An aspartate on a strand of the target, an Archease domain-containing protein, meets a leucine, a lysine and an isoleucine of the starting binder, a 115-residue nanobody. All structures and outcomes here are computed predictions, with nothing measured in a laboratory.

Target: MKEAAGYDYFDVAADVGVKAWGPTLPEAFAQAGLGVFALMVEPASVDARESKEVSAQGESPETLLVNWLNECLYVHDIEGFVVSRIEFPVFEAQRLHSLLWGEDLDPARHRVGTVVKAATLHELRIGRADRGWEVRVILDI

Starting binder: QLQLVESGGGLVQAGGSMRLSCAASRNIANYVLGWHRQAPGKQRELVAKIIPWVPIYADSVKGRFTISRDNTKNTVYLQMNSLKVEDTAVYYCAAALSLKARPYWGQGTQVTVSS

In silico complex, binder last:
Amino acid sequence: MKEAAGYDYFDVAADVGVKAWGPTLPEAFAQAGLGVFALMVEPASVDARESKEVSAQGESPETLLVNWLNECLYVHDIEGFVVSRIEFPVFEAQRLHSLLWGEDLDPARHRVGTVVKAATLHELRIGRADRGWEVRVILDI
Amino acid sequence: QLQLVESGGGLVQAGGSMRLSCAASRNIANYVLGWHRQAPGKQRELVAKIIPWVPIYADSVKGRFTISRDNTKNTVYLQMNSLKVEDTAVYYCAAALSLKARPYWGQGTQVTVSS
């Protein structure tokens, strides 16, 4: 069986797009978040030792996704946290609570990559697909 | 200055395979690396890039081409399978310090796919 959930990337001029999918909307969201973090820190180096709780609200699935991703980026930028696994204890139409599993950034162990400034609403898409849900988000690099 | 030298181009039949190499004059481990191509009468277009560990492909080559890097040899590769006549172009290697930095370019290597 091909992966039921995952992420990939697409080219957007001087920026990068993330395409993510899963059998459920929360799983597609989780994969989008993991795709964002995989640009910033090499994923294989990140152990899921600790968790950070991140909550978000949005009037639509699109704004919920973008608001959540930007909260995740804030945790990375301000608290120096890198993520390897994401869970959603609460996932509702207009609000969510997530657990970001990972660890504090350690320059001796973690390879740092691309700086992601923000997730954007530009050409954002969330929709049904053969394998459940698919999301596409363009990142400001 | 960073110098890039492409090799591995030539003539190949449709359906065949070819591997392009691009040797860099210094360490490129943290560079964004890419392959672009330009067919006669067309604009240069992205084929694949790698950032630094994340590969991204043009839709026209996804599933057929694979970009990879060997940091110990300061070399980036493009494995091209299931080649089509429309893949005929000059292929250029590119390297940049970031996605928004001005890239260094190689001189190009010709790939010709015959039917």

Numbering runs sequentially along each chain and follows no antibody scheme. That aspartate is target Asp11. Each design is built on, and compared with, the best so far: the incumbent.

## Design 1: K49E, W53N

In the binder's CDR2 loop, Lys49 forms a salt bridge with target Asp11, while Trp53 hydrogen-bonds to the target's Ala38 backbone and lies against Met40–Glu42 and Arg111–Gly113. With K49E and W53N, the predicted hold on the target is far looser. No reliable pose emerges. Charge repulsion and the loss of a large ring are both plausible causes.

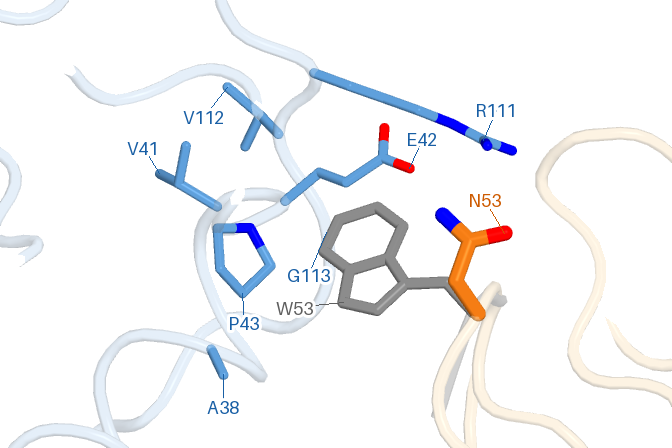
W53N, laid onto the incumbent's pose near target Ala38, Glu42 and Arg111, with the old side chain gray, the new orange and target residues blue. These views use one predicted model apiece and draw its polar contacts as dashes; the discussion ignores those that don't recur across predictions.

## Design 2: N30G, L99V

Binder Asn30 hydrogen-bonds to target Arg111, and binder Leu99 rests on target Ile141. Under N30G and L99V, predicted binding is essentially unaffected. Val99 keeps the Ile141 contact, while binder positions 29 and 30 lose their bonds to Arg111, which appear dispensable. The incumbent stays.

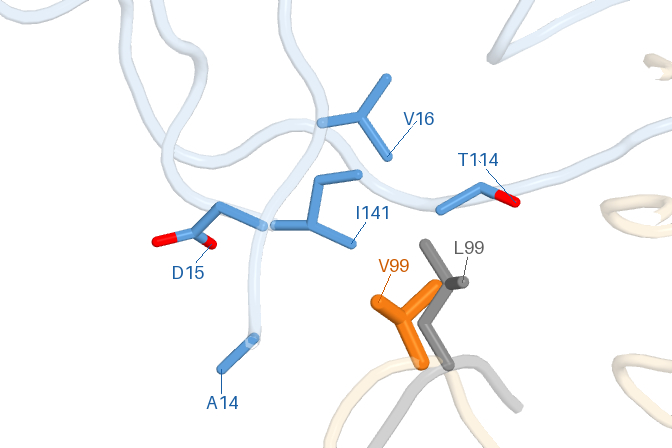
L99V beside target Ala14, Asp15 and Ile141.

## Design 3: V32Y, W53Y

Binder Val32 has no stable contact, whereas Trp53 lies against target Glu42, Arg111 and their neighbours. In the computational screen, V32Y with W53Y is predicted to strengthen binding, and both carry forward. Tyr32 hydrogen-bonds to target Thr114, and Tyr53 to the backbone of target Ala38, Val41 and Glu42. Binder Lys49 also gains a bond to the target's Asp15 backbone. The added polar contacts may explain the gain, but neither substitution is tested alone.

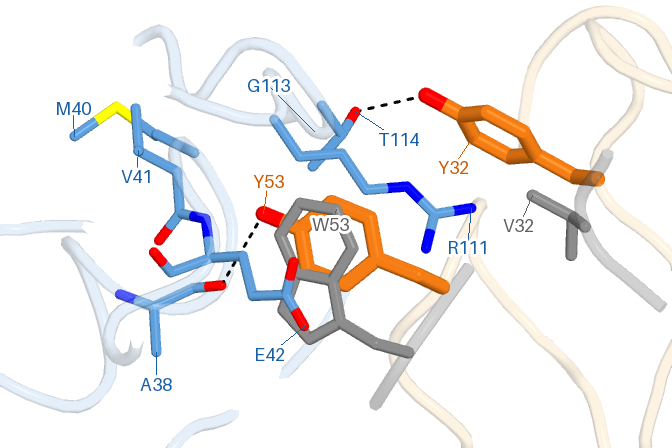
W53Y and V32Y among target Ala38, Val41, Glu42 and Thr114.

## Design 4: I51M

Binder Ile51 only grazes target Val16 and Leu39. Modelled in complex, the I51M variant is seemingly a weaker binder. Met51 reaches target Val16 and Thr114, but binder Lys49 loses its backbone bond, Leu99 leaves target Ala14 and Asp15, and binder Arg69 nears the like-charged target Arg111. These costs may outweigh the local packing.

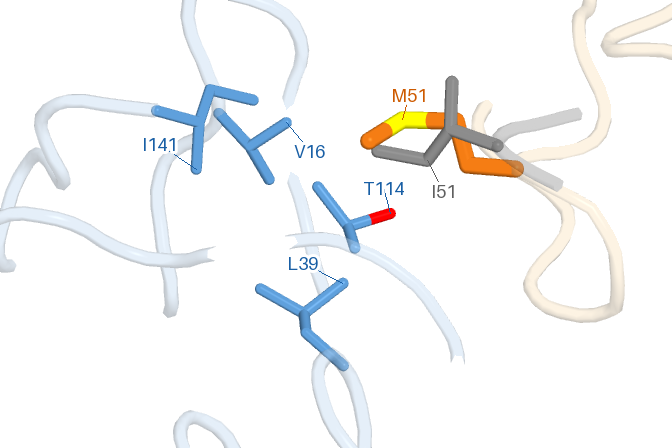
I51M near target Val16, Leu39 and Thr114.

## Design 5: K49Q

Binder Lys49 pairs with target Asp11 and bonds to the target's Asp15 backbone. After K49Q, the nanobody is expected to bind far more loosely. Gln49 hardly reaches Asp11, and binder Leu99 loses contact with Asp15. Glutamine is polar but neutral, so this acidic patch probably needs a positive charge.

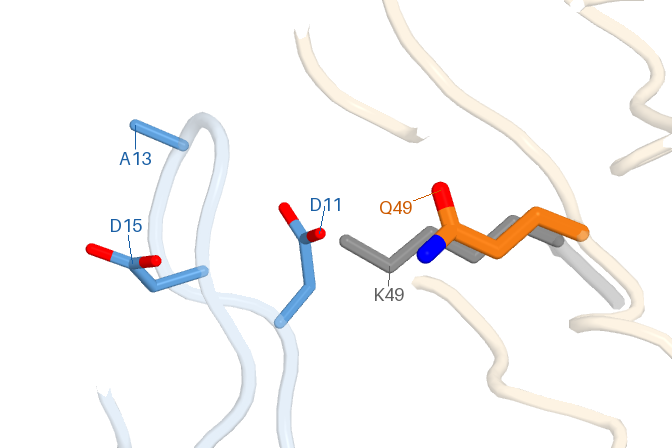
K49Q facing target Asp11, Ala13 and Asp15.

## Design 6: K49H, Y53N, V54I

Binder Lys49 engages target Asp11, Tyr53 bonds to the target backbone, and Val54 touches target Tyr9 and Leu39. The predicted effect of K49H, Y53N and V54I is a much looser hold. Without a trustworthy pose, contacts cannot explain this, although a mostly neutral histidine would probably forfeit the salt bridge.

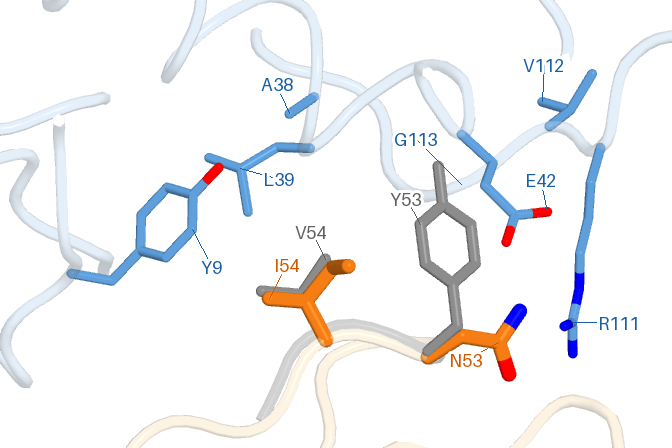
Y53N and V54I, laid onto the incumbent's pose near target Tyr9, Leu39 and Glu42.

## Design 7: P52F

Binder Pro52 sits against target Gly113 and Thr114. Under P52F, predicted binding is better, giving a new incumbent. Phe52 covers the same residues, and its neighbours gain contacts: Ile51 with target Thr114, and Tyr53 with target Val41 and the Leu39 backbone. Binder Lys100 also no longer sits near target Lys117. A flat ring may suit the exposed backbone at glycine, or removing proline may let the loop settle.

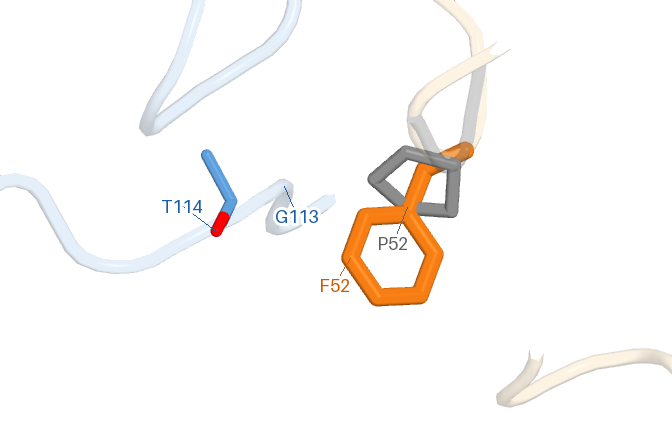
P52F beside target Gly113 and Thr114.

## Design 8: I56Y

Binder Ile56 nestles among target Tyr9, Phe10, Asp11 and Val16. In the screen, I56Y is predicted to weaken binding greatly. The binder cannot be placed with confidence. Tyrosine is plausibly too bulky for this spot on the target's strands.

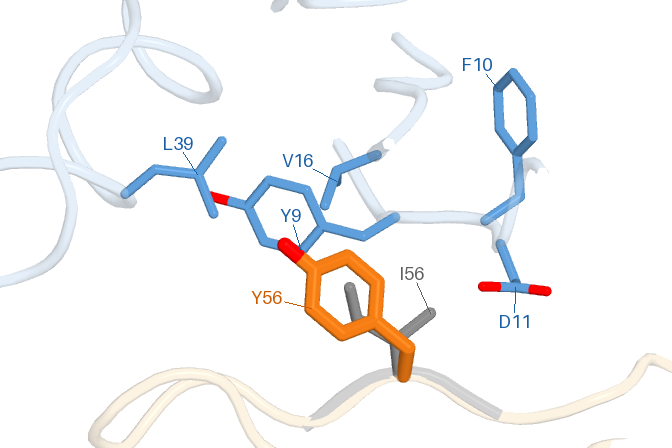
I56Y, laid onto the incumbent's pose among target Tyr9, Phe10, Asp11 and Val16.

## Design 9: K100R

Binder Lys100, in CDR3, forms salt bridges with target Asp15 and Asp140, and both touches target Ala14 and bonds to its backbone. The modelled K100R variant appears to be a weaker binder. Arg100 keeps the salt bridges but loses Ala14, suggesting that shape matters here alongside charge.

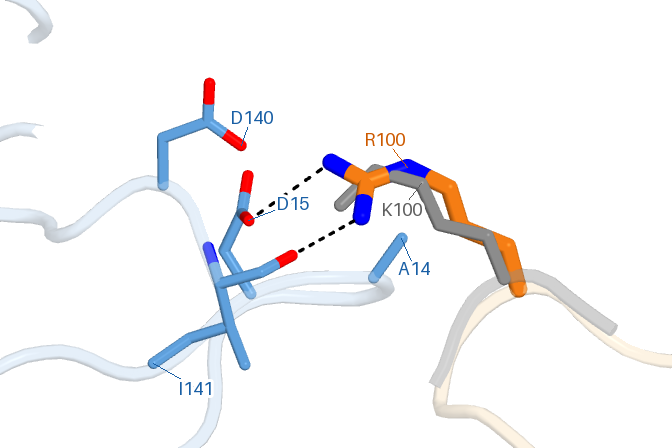
K100R near target Ala14, Asp15 and Asp140.

## Design 10: I51M, Y53W, P55T

Binder Ile51 touches target Thr114, Tyr53 bonds to the backbone of target Ala38, Leu39, Val41 and Glu42, and Pro55 brushes target Tyr9. After I51M, Y53W and P55T, the nanobody is expected to bind more tightly, and all three carry forward.

Met51 adds target Val16. Trp53 keeps only the Ala38 hydrogen bond but spreads onto target Met40, Pro43 and Val112, while Thr55 makes no lasting contact. I51M alone is unfavorable in design 4, so its effect may depend on its neighbours, or the other substitutions may compensate for it.

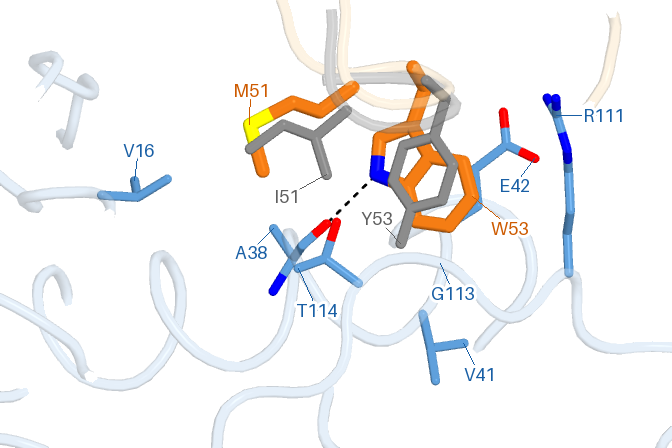
Y53W and I51M among target Val16, Ala38, Glu42 and Thr114.

## Design 11: F52V

Binder Phe52 now rests on target Gly113. With F52V, the predicted hold is looser. Val52 only skims target Arg111 and Gly113, presumably because it is too short. This suggests that the ring contributes something beyond the absence of proline.

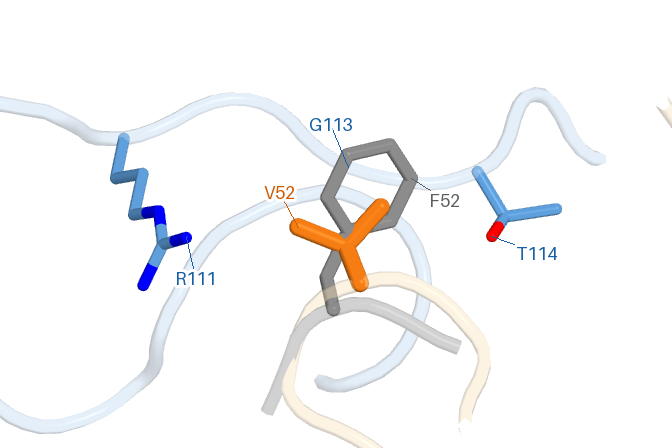
F52V near target Arg111, Gly113 and Thr114.

## Design 12: L99F

Binder Leu99 contacts target Ala14, Asp15 and Ile141. Under L99F, computed binding is about the same, and the incumbent stays. Phe99 keeps those partners and adds target Val16, a reminder that an extra contact need not bring a gain.

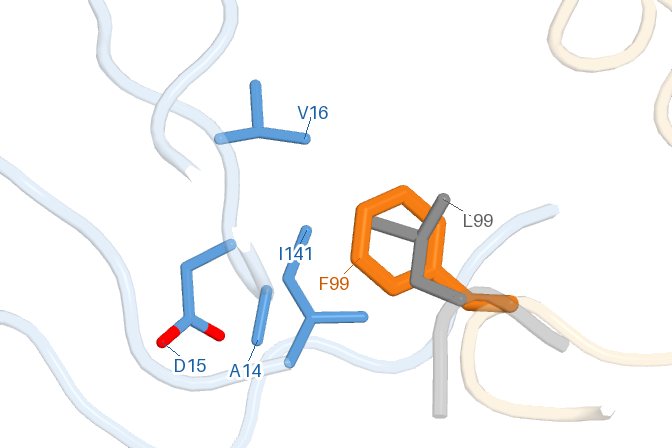
L99F beside target Ala14, Asp15, Val16 and Ile141.

## Design 13: Y32Q, V54L

Binder Tyr32 bonds to target Thr114, and binder Val54 meets target Tyr9 and Leu39. In the screen, Y32Q with V54L is predicted to weaken binding. Gln32 loses the bond, while Leu54 keeps valine's partners. Binder Met51, Ile56 and Leu99 each shed some packing, though Lys100 gains target Ile141. Either the missing bond or a shift caused by the larger leucine could be responsible.

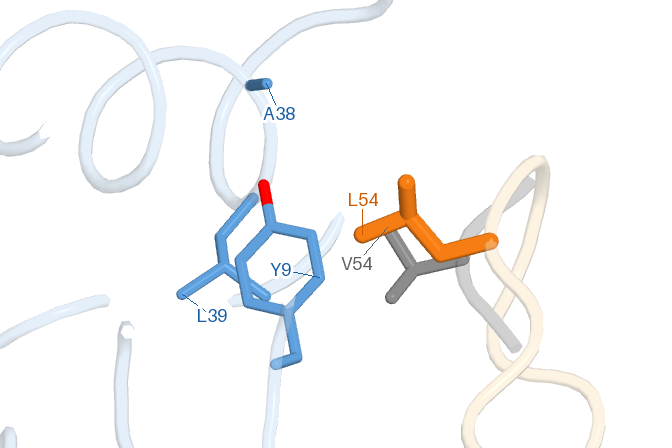
V54L near target Tyr9, Ala38 and Leu39.

## Design 14: M51H, W53Q, I56D

Binder Met51 touches target Val16 and Thr114, Trp53 spans the target segments around Glu42 and Arg111, and Ile56 lies on the target's strands. The M51H, W53Q and I56D variant is modelled as a far weaker binder. No dependable pose results. Hydrophobic surface is removed and a negative charge is introduced near target Asp11, either of which could hurt.

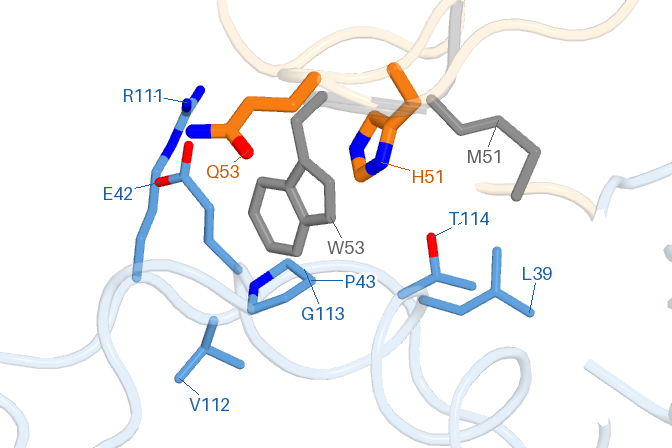
W53Q and M51H, laid onto the incumbent's pose near target Glu42, Arg111 and Thr114.

## Design 15: Y32Q, V54Q, I56W

Binder Tyr32 bonds to target Thr114, while binder Val54 and Ile56 both touch target Tyr9. After Y32Q, V54Q and I56W, binding is expected to be far looser. The pose is too uncertain to interpret. Crowding at position 56 would agree with design 8, but is not isolated here.

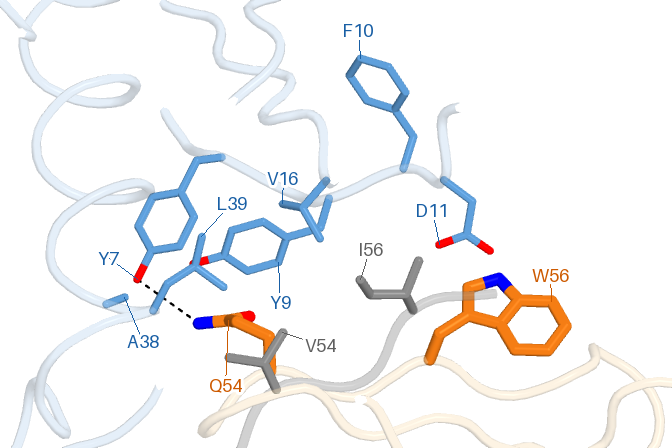
V54Q and I56W near target Tyr9, Phe10, Val16 and Leu39.

## The final incumbent

Design 10 is the best overall, differing from the start by V32Y, I51M, P52F and P55T. It is predicted to bind far better than the starting nanobody, with moderate confidence in the modelled interface.

Final binder: QLQLVESGGGLVQAGGSMRLSCAASRNIANYYLGWHRQAPGKQRELVAKIMFWVTIYADSVKGRFTISRDNTKNTVYLQMNSLKVEDTAVYYCAAALSLKARPYWGQGTQVTVSS

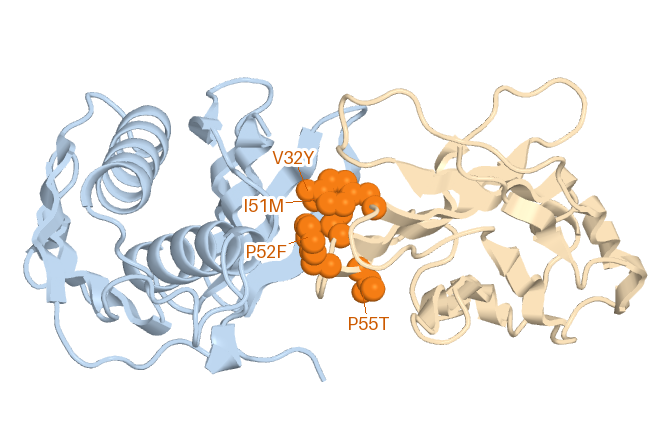
The final complex, with the target pale blue, the binder pale orange and side chains that differ from the start as orange spheres.

## What the target wants

The predictions favor an interface carried mainly by the binder's CDR2. They favor lysine at 49 facing target Asp11, compact hydrophobic residues at 54 and 56 against target Tyr9, phenylalanine at 52 over target Gly113, and tryptophan or tyrosine at 53 near target Glu42 and Arg111. Methionine at 51 features in a gain only in combination.

Outside that loop, they favor lysine over arginine at binder position 100, beside target Asp15 and Asp140, and possibly tyrosine at 32 for target Thr114. Binder position 99 appears to accept hydrophobic side chains of several sizes.

The clearest things to avoid are neutralizing position 49, shrinking 52 and placing a large ring at 56. Asparagine or glutamine at 53 also looks unfavorable, although each appears only alongside other substitutions.